Designing a minibinder against adenylylsulfate kinase

The target is adenylylsulfate kinase, with this sequence: MIVVICGPPGAGKTSIATRLRQALVLEYPTHTISLFHSDDYSRRTYERLYEEVRETGCDEIAIVDGTFYRRRWQTRFRSLSDVRVRFVYVTASLETCLARNRARAEADRIDEQGVHVVYREFSEPAADVRIDTDECSVSEAVERVVAAVRTWM

The starting minibinder is: MEEVKEKLKKVMPEKDALEFVEFVRKKGVFSREEVEKIEKAVEEYIERNGELDEEPFHIEIMSLLDKL

Backbone model:
């Protein structure tokens, strides 16, 4: 199974994805739980993410953390026929996304124009789960995603 | 915008280059001078990075369009 954690920069995707992996390792000890961050790539990022997960087996859960703000990236992952793909859309207000980005360490901070561009240009996915981190904590979000994974398994 | 497409074809499939040009065209009508700025920015991005990374590329170009 592939679980895509997508949404604007500063919405809380990476925090949710990291804790989701930790929770799934405990709940599914016979599965291989992998986490792939778009931020770990600097060239052909969405192509490389696709190649990492396209052969995910039935005893594997691959978590993919990236904005996926372009519909073409969402569509490419959904086109995988041999593996189940699920989208978790993590969002917050633009004001919250900007504030959380400013609070990041300088090395992790995104240029604010980039936050505005991604937020404005975002093609909202037909998501299997929608999380608004203005309305819930990361812990509550992780619990909801784990509950959803149980229904998808 | 034809020159932008031709430059992009060197680092991506033609259909992806065409899709990017079409996306930019939907953002507005640009003067000759504005198109030249876009063409230069695309060329400079490709020279600086070699292989294209689509997300930061799109962000950089959209940021330029906001300033035109």
């Amino acid at each position: 199974m592939i679980v895509v954690i997508c949404g604007p920069p500063g919405a809380g995707k990476t925090s949710i994805a990291t804790r989701l992996r930790q929770a799934l390792v405990l709940e599914y000890p016979t599965h291989t739980i992998s986490l792939f961050h778009s931020d770990d790539y600097s060239r052909r990022t969405y192509e490389r993410l696709y190649e990492e997960v396209r052969e995910t087996g039935c005893d594997e859960i691959a978590i993919v953390d990236g904005t996926f703000y372009r519909r073409r990236w969402q569509t490419r992952f959904r086109s995988l026929s041999d593996v189940r793909v699920r989208f978790v859309y993590v969002t917050a207000s633009l004001e919250t996304c900007l504030a959380r980005n400013r609070a990041r360490a300088e090395a992790d901070r995104i240029d604010e124009q980039g936050v505005h561009v991604v937020y404005r240009e975002f093609s909202e996915p037909a998501a299997d789960v929608r999380i608004d981190t203005d309305e819930c904590s990361v812990s509550e979000a992780v619990e909801r995603v784990v509950a959803a994974v149980r229904t998808w398994m | 915008m034809e020159e932008v497409k031709e430059k992009l074809k060197k680092v991506m499939p033609e259909k992806d280059a065409l899709e990017f040009v079409e996306f930019v065209r939907k953002k507005g009508v640009f003067s000759r001078e504005e198109v030249e700025k876009i063409e230069k920015a695309v060329e400079e991005y490709i020279e600086r990075n070699g292989e294209l990374d689509e997300e930061p590329f799109h962000i950089e170009i959209m940021s330029l369009l906001d300033k035109l």

All structures and binding effects here are computed, not measured, and may be mistaken.

Step 1. The binder receives p.Glu51Ala and p.Ser63Asp. Its loop residue Glu51 lies against the target's Arg43 and Arg44, forming a salt bridge with the latter, while Ser63 in helix 4 touches the target's Gln113. The variant ranks far lower and cannot be placed reliably. Losing the bridge or adding a charge beside Gln113 could be responsible.

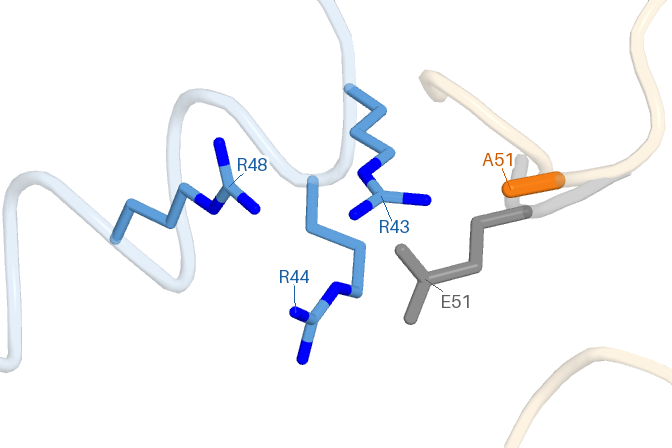
Binder edit p.Glu51Ala near target Arg43, Arg44 and Arg48, with the old side chain gray, the new one orange and target residues blue. Only one of the repeated predictions is pictured each time, with dashes for its possible hydrogen bonds; some don't hold up in repeat predictions, and the text doesn't count them.

Step 2. Next come p.Asp53Glu and p.Glu54Thr. Asp53 rests on the target's Ser42 and Arg43 and hydrogen-bonds to Thr45; Glu54, in helix 4, pairs with target Arg70 and Arg72 and hydrogen-bonds to Trp73. Predicted binding is greatly reduced, with no dependable pose. A longer side chain at 53 may overshoot its partners, and threonine lacks glutamate's reach and charge.

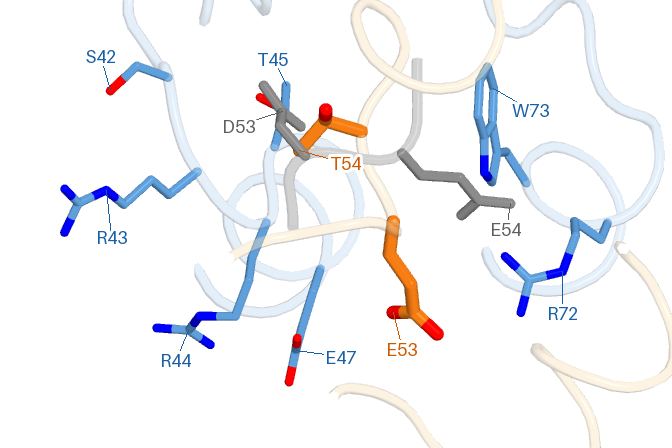
Edits p.Asp53Glu and p.Glu54Thr, overlaid on the earlier pose, near target Thr45, Arg72 and Trp73.

Step 3. Two helix 4 residues change with p.Ile59Met and p.Asp66Glu. Ile59 contacts the target's Val118, and Asp66 hydrogen-bonds to target Gln113 and pairs with Arg120. The combination is computed to be strongly unfavorable. Both edits look conservative, and without a trustworthy complex the contacts offer no explanation.

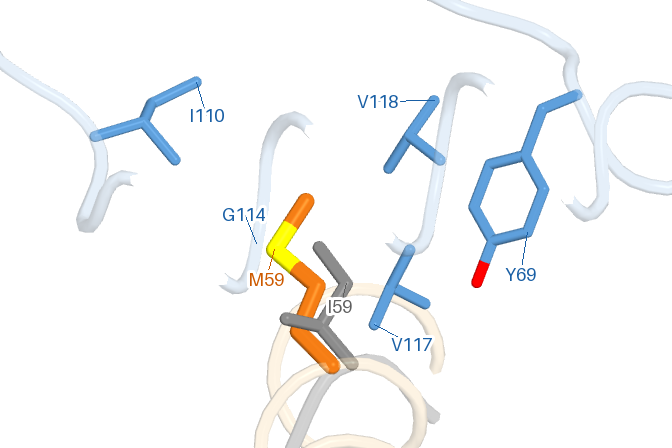
Edit p.Ile59Met near target Gly114, Val117 and Val118.

Step 4. The edits are p.Glu19Asp and p.Ser63Ile. Glu19, in helix 2, forms a salt bridge with the target's Arg72, and Ser63 touches its Gln113. This variant ranks higher and becomes the best design so far. Asp19 pairs with both Arg70 and Arg72, Ile63 stays against Gln113, and binder Glu51 gains a backbone hydrogen bond to target Arg43. The extra bridge or the larger nonpolar surface at 63 may account for the gain.

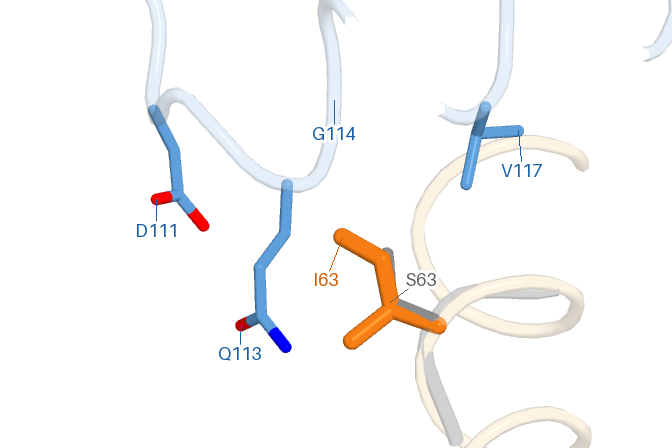
Edit p.Ser63Ile near target Gln113, Gly114 and Val117.

Step 5. Helix 4 takes p.His58Tyr and p.Met62Thr. His58 lies against and hydrogen-bonds to the target's Arg70, while Met62 touches its Val117. Predicted affinity is higher, and both edits are carried forward. Tyr58 still covers Arg70, Thr62 touches Val117 and Glu121, and binder Ile59 now reaches Val117 too, although Asp19 loses its Arg70 bridge. A broader ring against arginine, or a closer fit around Val117, could explain this.

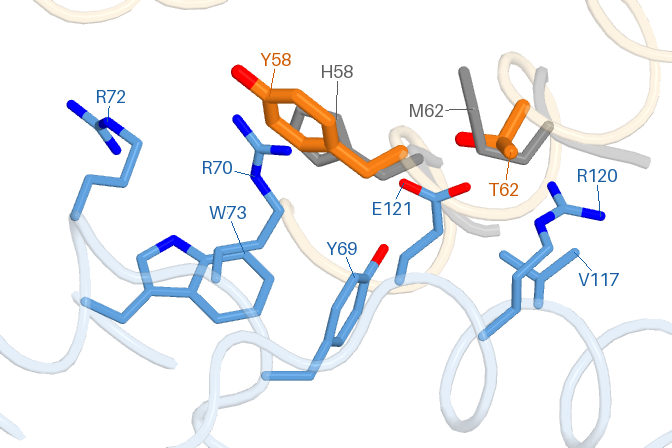
Edits p.His58Tyr and p.Met62Thr near target Arg70, Val117 and Glu121.

Step 6. The loop takes p.Glu51Tyr and p.Asp53Gln, replacing the acids that engage the target's Ser42 through Thr45. The pair is predicted to be very damaging. Tyr51 touches Ser42 and Arg43 but has no bridge to Arg44, and Gln53 keeps only Ser42, giving up the hydrogen bonds to Thr45. Binder Phe23, Glu54 and Glu55 also lose contacts, suggesting that this loop helps seat the rest of the interface.

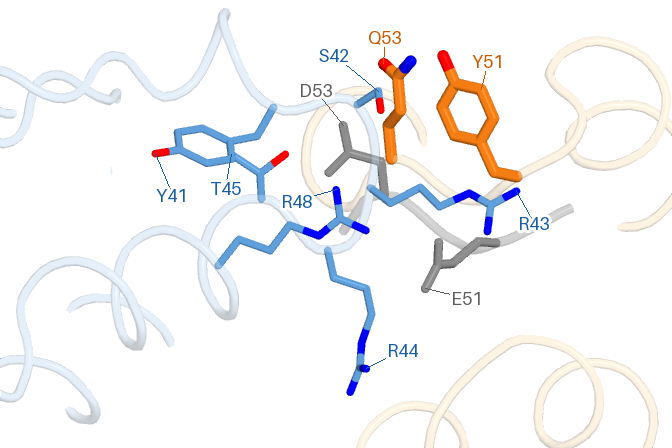
Edits p.Glu51Tyr and p.Asp53Gln near target Ser42, Arg43, Arg44 and Thr45.

Step 7. Here p.Lys27Asn accompanies p.Tyr58Glu. Lys27, in helix 2, pairs with the target's Glu121 while sitting near the like-charged Arg120; Tyr58 covers target Arg70. The result ranks lower. Asn27 makes no lasting contact, and although Glu58 bridges to Arg70 and Arg72, binder Glu54 loses its own Arg72 bridge. The new charge pairs apparently do not make up for the ring and the Glu121 bridge.

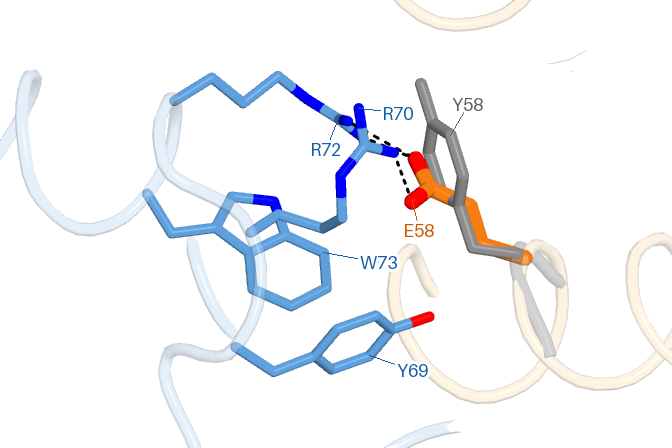
Edit p.Tyr58Glu near target Arg70 and Arg72.

Step 8. Two acids enter with p.Asn49Glu and p.Thr62Asp. Asn49, in helix 3, has a backbone hydrogen bond with the target's Arg43, and Thr62 touches its Val117 and Glu121. Predicted affinity is much lower, and the binding mode is uncertain. Aspartate would plausibly fit poorly between a nonpolar valine and another acid, though Glu49 may contribute.

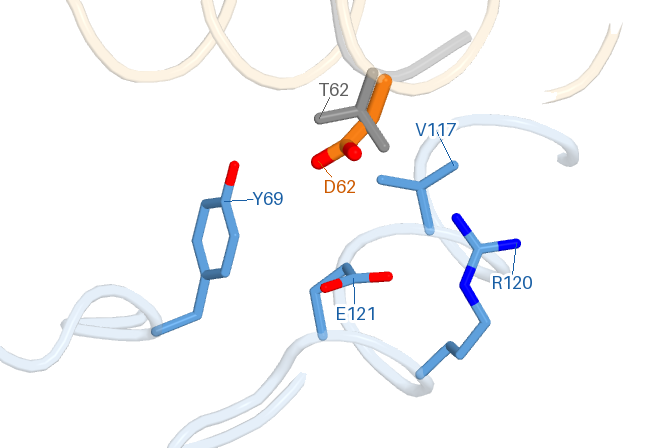
Edit p.Thr62Asp near target Val117, Arg120 and Glu121.

Step 9. This step combines p.Asp19Gln with p.Asn49Leu. Asp19 pairs with the target's Arg72, and Asn49 bonds to its Arg43. The variant ranks well below the best design so far. Gln19 offers Arg72 a neutral hydrogen bond, Leu49 only grazes Arg43, and binder Glu51 loses its bridge to target Arg44. Weaker electrostatic attraction at both spots is a likely cause.

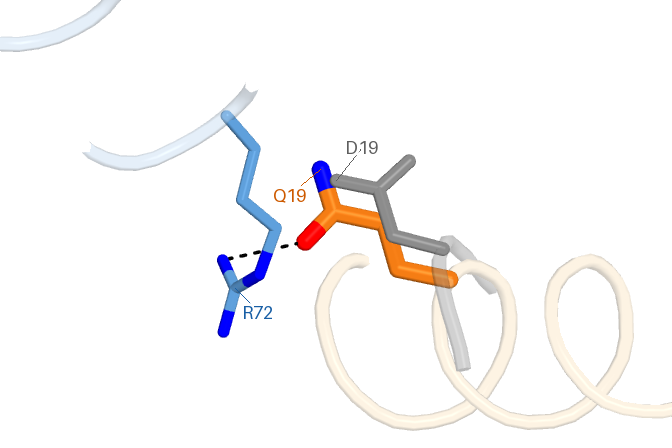
Edit p.Asp19Gln beside target Arg72.

Step 10. The binder receives p.Asp16Glu and p.Glu55Gly. Asp16, in helix 2, pairs with the target's Arg72. Glu55, in helix 4, nestles among target Tyr46, Thr67, Tyr69 and Trp73, hydrogen-bonding to the first two. The edits are computed to be highly unfavorable. Glu16 hardly reaches Arg72, and Gly55 makes just a backbone hydrogen bond to Tyr69. Glycine probably leaves a cavity and loosens the helix, though the lost Arg72 bridge may also count.

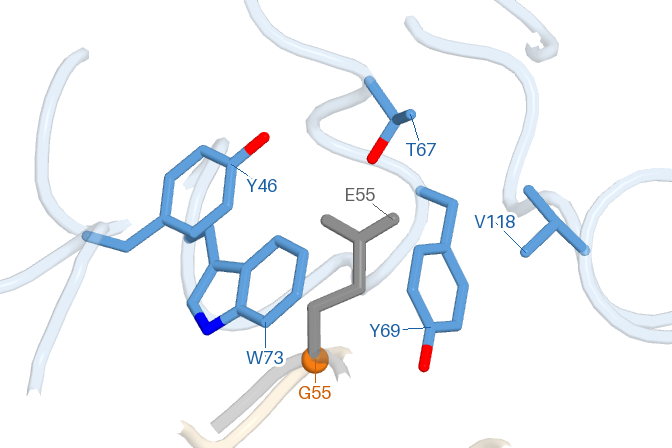
Edit p.Glu55Gly among target Tyr46, Thr67, Tyr69 and Trp73.

Step 11. With p.Met12Trp in a loop and p.Lys15Asp in helix 2, two residues without lasting target contacts change. Predicted binding is improved, giving a new best design so far. Trp12 only brushes the target's Arg44, and Asp15 its Arg72. Binder Asp19 switches its bridge from Arg72 to Arg70, while Glu54 gives up Arg72 and gains contacts with Arg44 and the Thr45 backbone. The benefit may be indirect, from reseating or from less positive charge near the arginines.

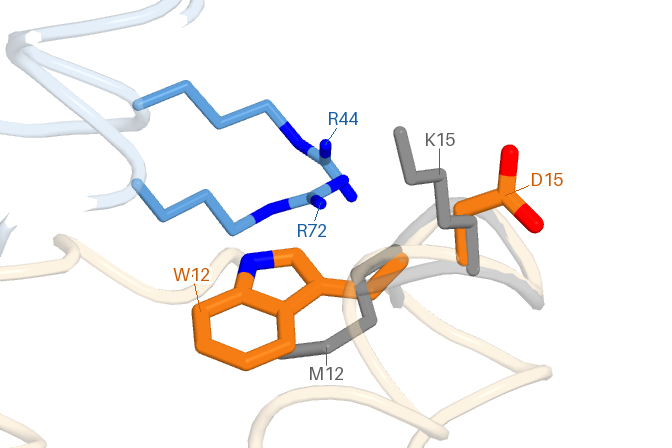
Edits p.Met12Trp and p.Lys15Asp near target Arg44 and Arg72.

Step 12. Next are p.Lys10Glu and p.Asp15Glu. Lys10, in helix 1, has no persistent target contact, and Asp15 just brushes the target's Arg72. The design ranks far lower and yields no reliable complex. The contacts do not explain this; an effect on the binder's own fold is possible.

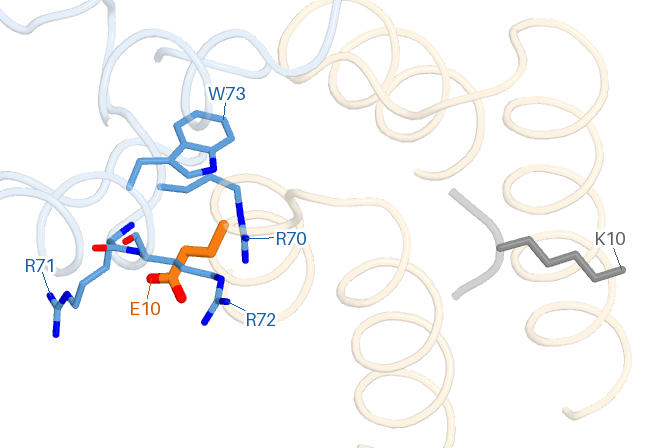
Edit p.Lys10Glu, overlaid on the earlier pose, with target Arg70, Arg71, Arg72 and Trp73.

Step 13. Here p.Glu22Asp joins p.Glu55Gln. Glu22, in helix 2, makes no regular target contact, whereas Glu55 hydrogen-bonds to the target's Tyr46 and Thr67 beside Tyr69 and Trp73. The pair is predicted to be tolerated, but brings no gain and is not kept. Gln55 loses the Tyr46 bond yet retains Thr67 and the aromatic packing, so size and hydrogen bonding seem to matter more than charge.

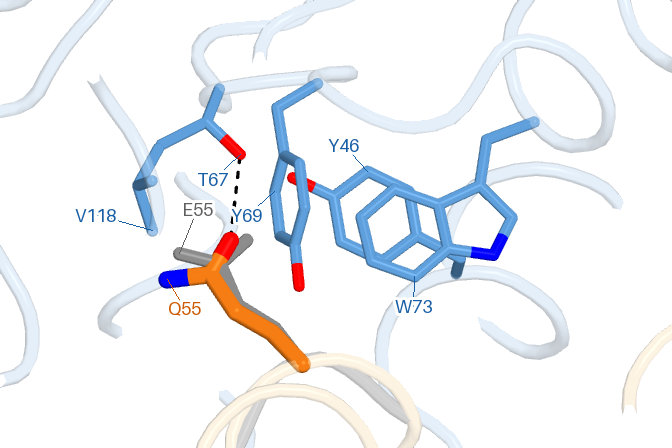
Edit p.Glu55Gln among target Tyr46, Thr67, Tyr69 and Trp73.

Step 14. The edits are p.Tyr58Glu and p.Asp66Glu, replacing the ring against the target's Arg70 and the aspartate paired with its Arg120. Predicted binding is sharply reduced. Glu58 again bridges to Arg70 and Arg72, and Glu66 keeps the Arg120 bridge, so the contacts do not explain the drop. Each edit has appeared in an earlier lower-ranking pair, which casts suspicion on both.

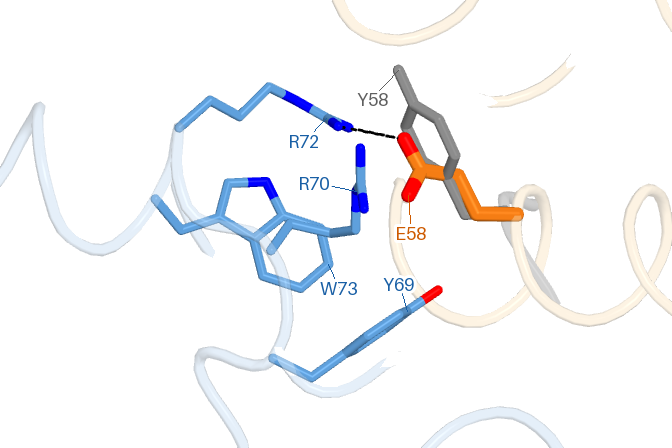
Edit p.Tyr58Glu near target Tyr69, Arg70, Arg72 and Trp73.

Step 15. Now p.Glu55Gln is paired with p.Lys67Ser. Glu55 occupies the target's aromatic pocket around Thr67, and binder Lys67 in helix 4 has no lasting contact. Predicted affinity is essentially unchanged, and neither edit is retained. Gln55 behaves as before, again suggesting that charge is optional here, and Ser67 stays clear. Binder Glu51 loses its bridge to target Arg44 without evident cost.

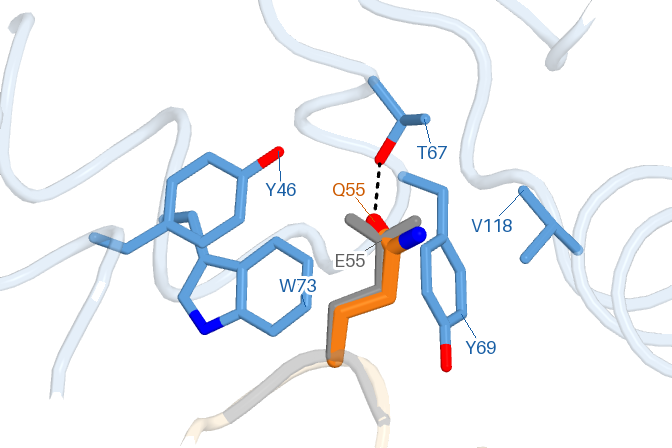
Edit p.Glu55Gln near target Thr67, Tyr69 and Trp73.

Step 16. The binder takes p.Asp19Pro and p.Ile59Gly. Asp19 pairs with the target's Arg70 and touches Arg72, while Ile59 covers its Val117 and Val118. These edits are predicted to be severely damaging, and no pose is credible. Proline and glycine both tend to destabilize helices, and here they also remove a charge and a hydrophobic contact.

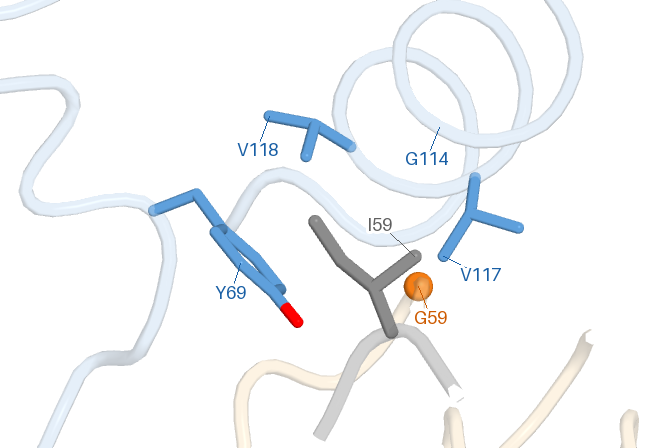
Edit p.Ile59Gly, overlaid on the earlier pose, near target Val117 and Val118.

Step 17. This step pairs p.Glu3Lys with p.Asp15Glu. Glu3, in helix 1, makes no sustained target contact, and Asp15 skims the target's Arg72. The variant ranks about level, so the best design so far stands. Lys3 stays clear, while the longer Glu15 forms a salt bridge with Arg72 for no net gain. This points to p.Lys10Glu as the likelier problem in step 12, unless Lys3 compensates here.

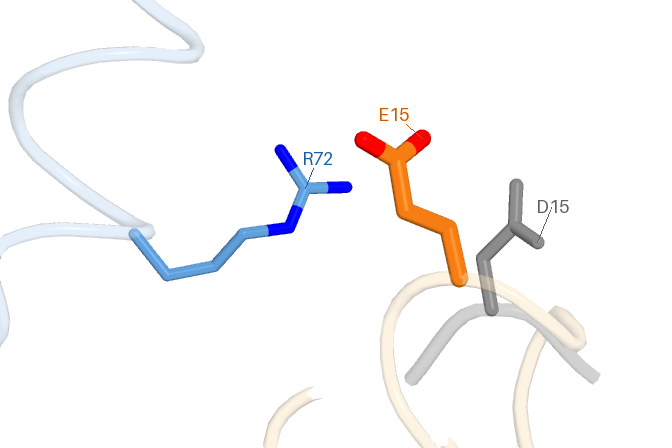
Edit p.Asp15Glu beside target Arg72.

Step 18. The edits are p.Trp12Glu and p.Glu54Val. Trp12 brushes the target's Arg44. Glu54 lies against target Arg44, Tyr46 and Trp73 and hydrogen-bonds to the backbone of Thr45, Tyr46 and Glu47. Predicted affinity is far lower, with no convincing pose. Valine's side chain cannot make those bonds, a likely cause, though losing the tryptophan may add to it.

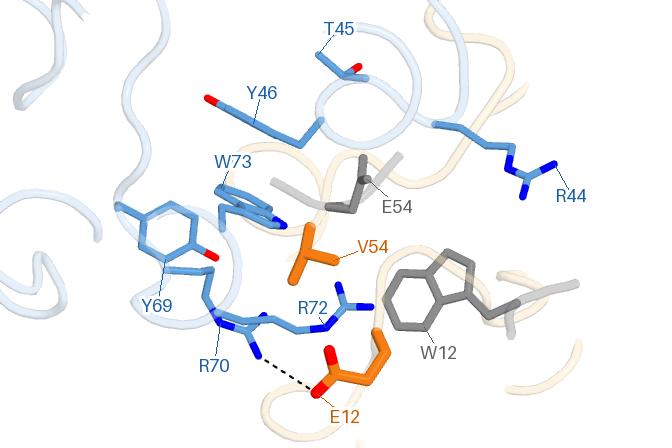
Edits p.Trp12Glu and p.Glu54Val near target Arg44, Thr45, Tyr46 and Trp73.

The best design overall comes from step 11 and carries p.Met12Trp, p.Lys15Asp, p.Glu19Asp, p.His58Tyr, p.Met62Thr and p.Ser63Ile. It ranks far higher than the start, and its interface is predicted with confidence.

Its sequence is: MEEVKEKLKKVWPEDDALDFVEFVRKKGVFSREEVEKIEKAVEEYIERNGELDEEPFYIEITILLDKL

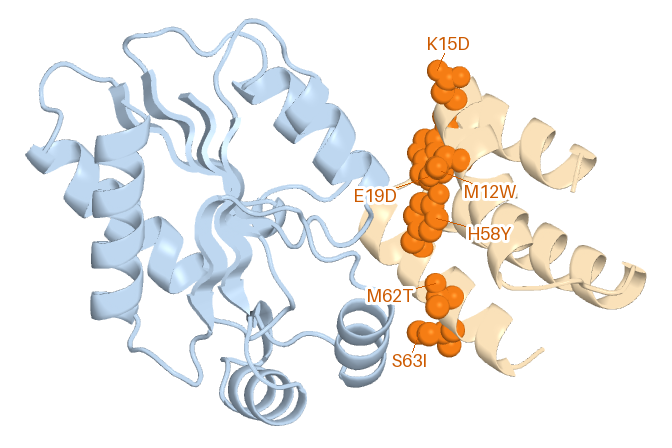
The final complex, with the target pale blue, the binder pale orange and side chains that differ from the start as orange spheres.

Since edits always came in pairs, individual preferences remain inferences. The predictions favor an acidic binder stretch of Glu51, Asp53 and Glu54 against the target's Ser42 through Glu47, where backbone hydrogen bonds feature prominently. Binder position 55 suits glutamate or glutamine, long enough to reach target Thr67 among the aromatic rings. The target's Arg70 and Arg72 are best met by binder aspartates at 16 and 19, an acid at 15, and the rings of Phe23 and Tyr58. Along the target helix from Gln113 to Glu121, the predictions favor uncharged binder residues Ile59, Thr62 and Ile63, with Asp66 and Lys27 pairing with target Arg120 and Glu121, respectively. They argue against glycine or proline in the binder's contact helices, and against shortening Glu54 or lengthening Asp53 or Asp66. Despite the target's many arginines, extra negative charge is no general remedy: variants with new acids at binder positions 10, 12, 49, 58, 62 or 63 all rank lower.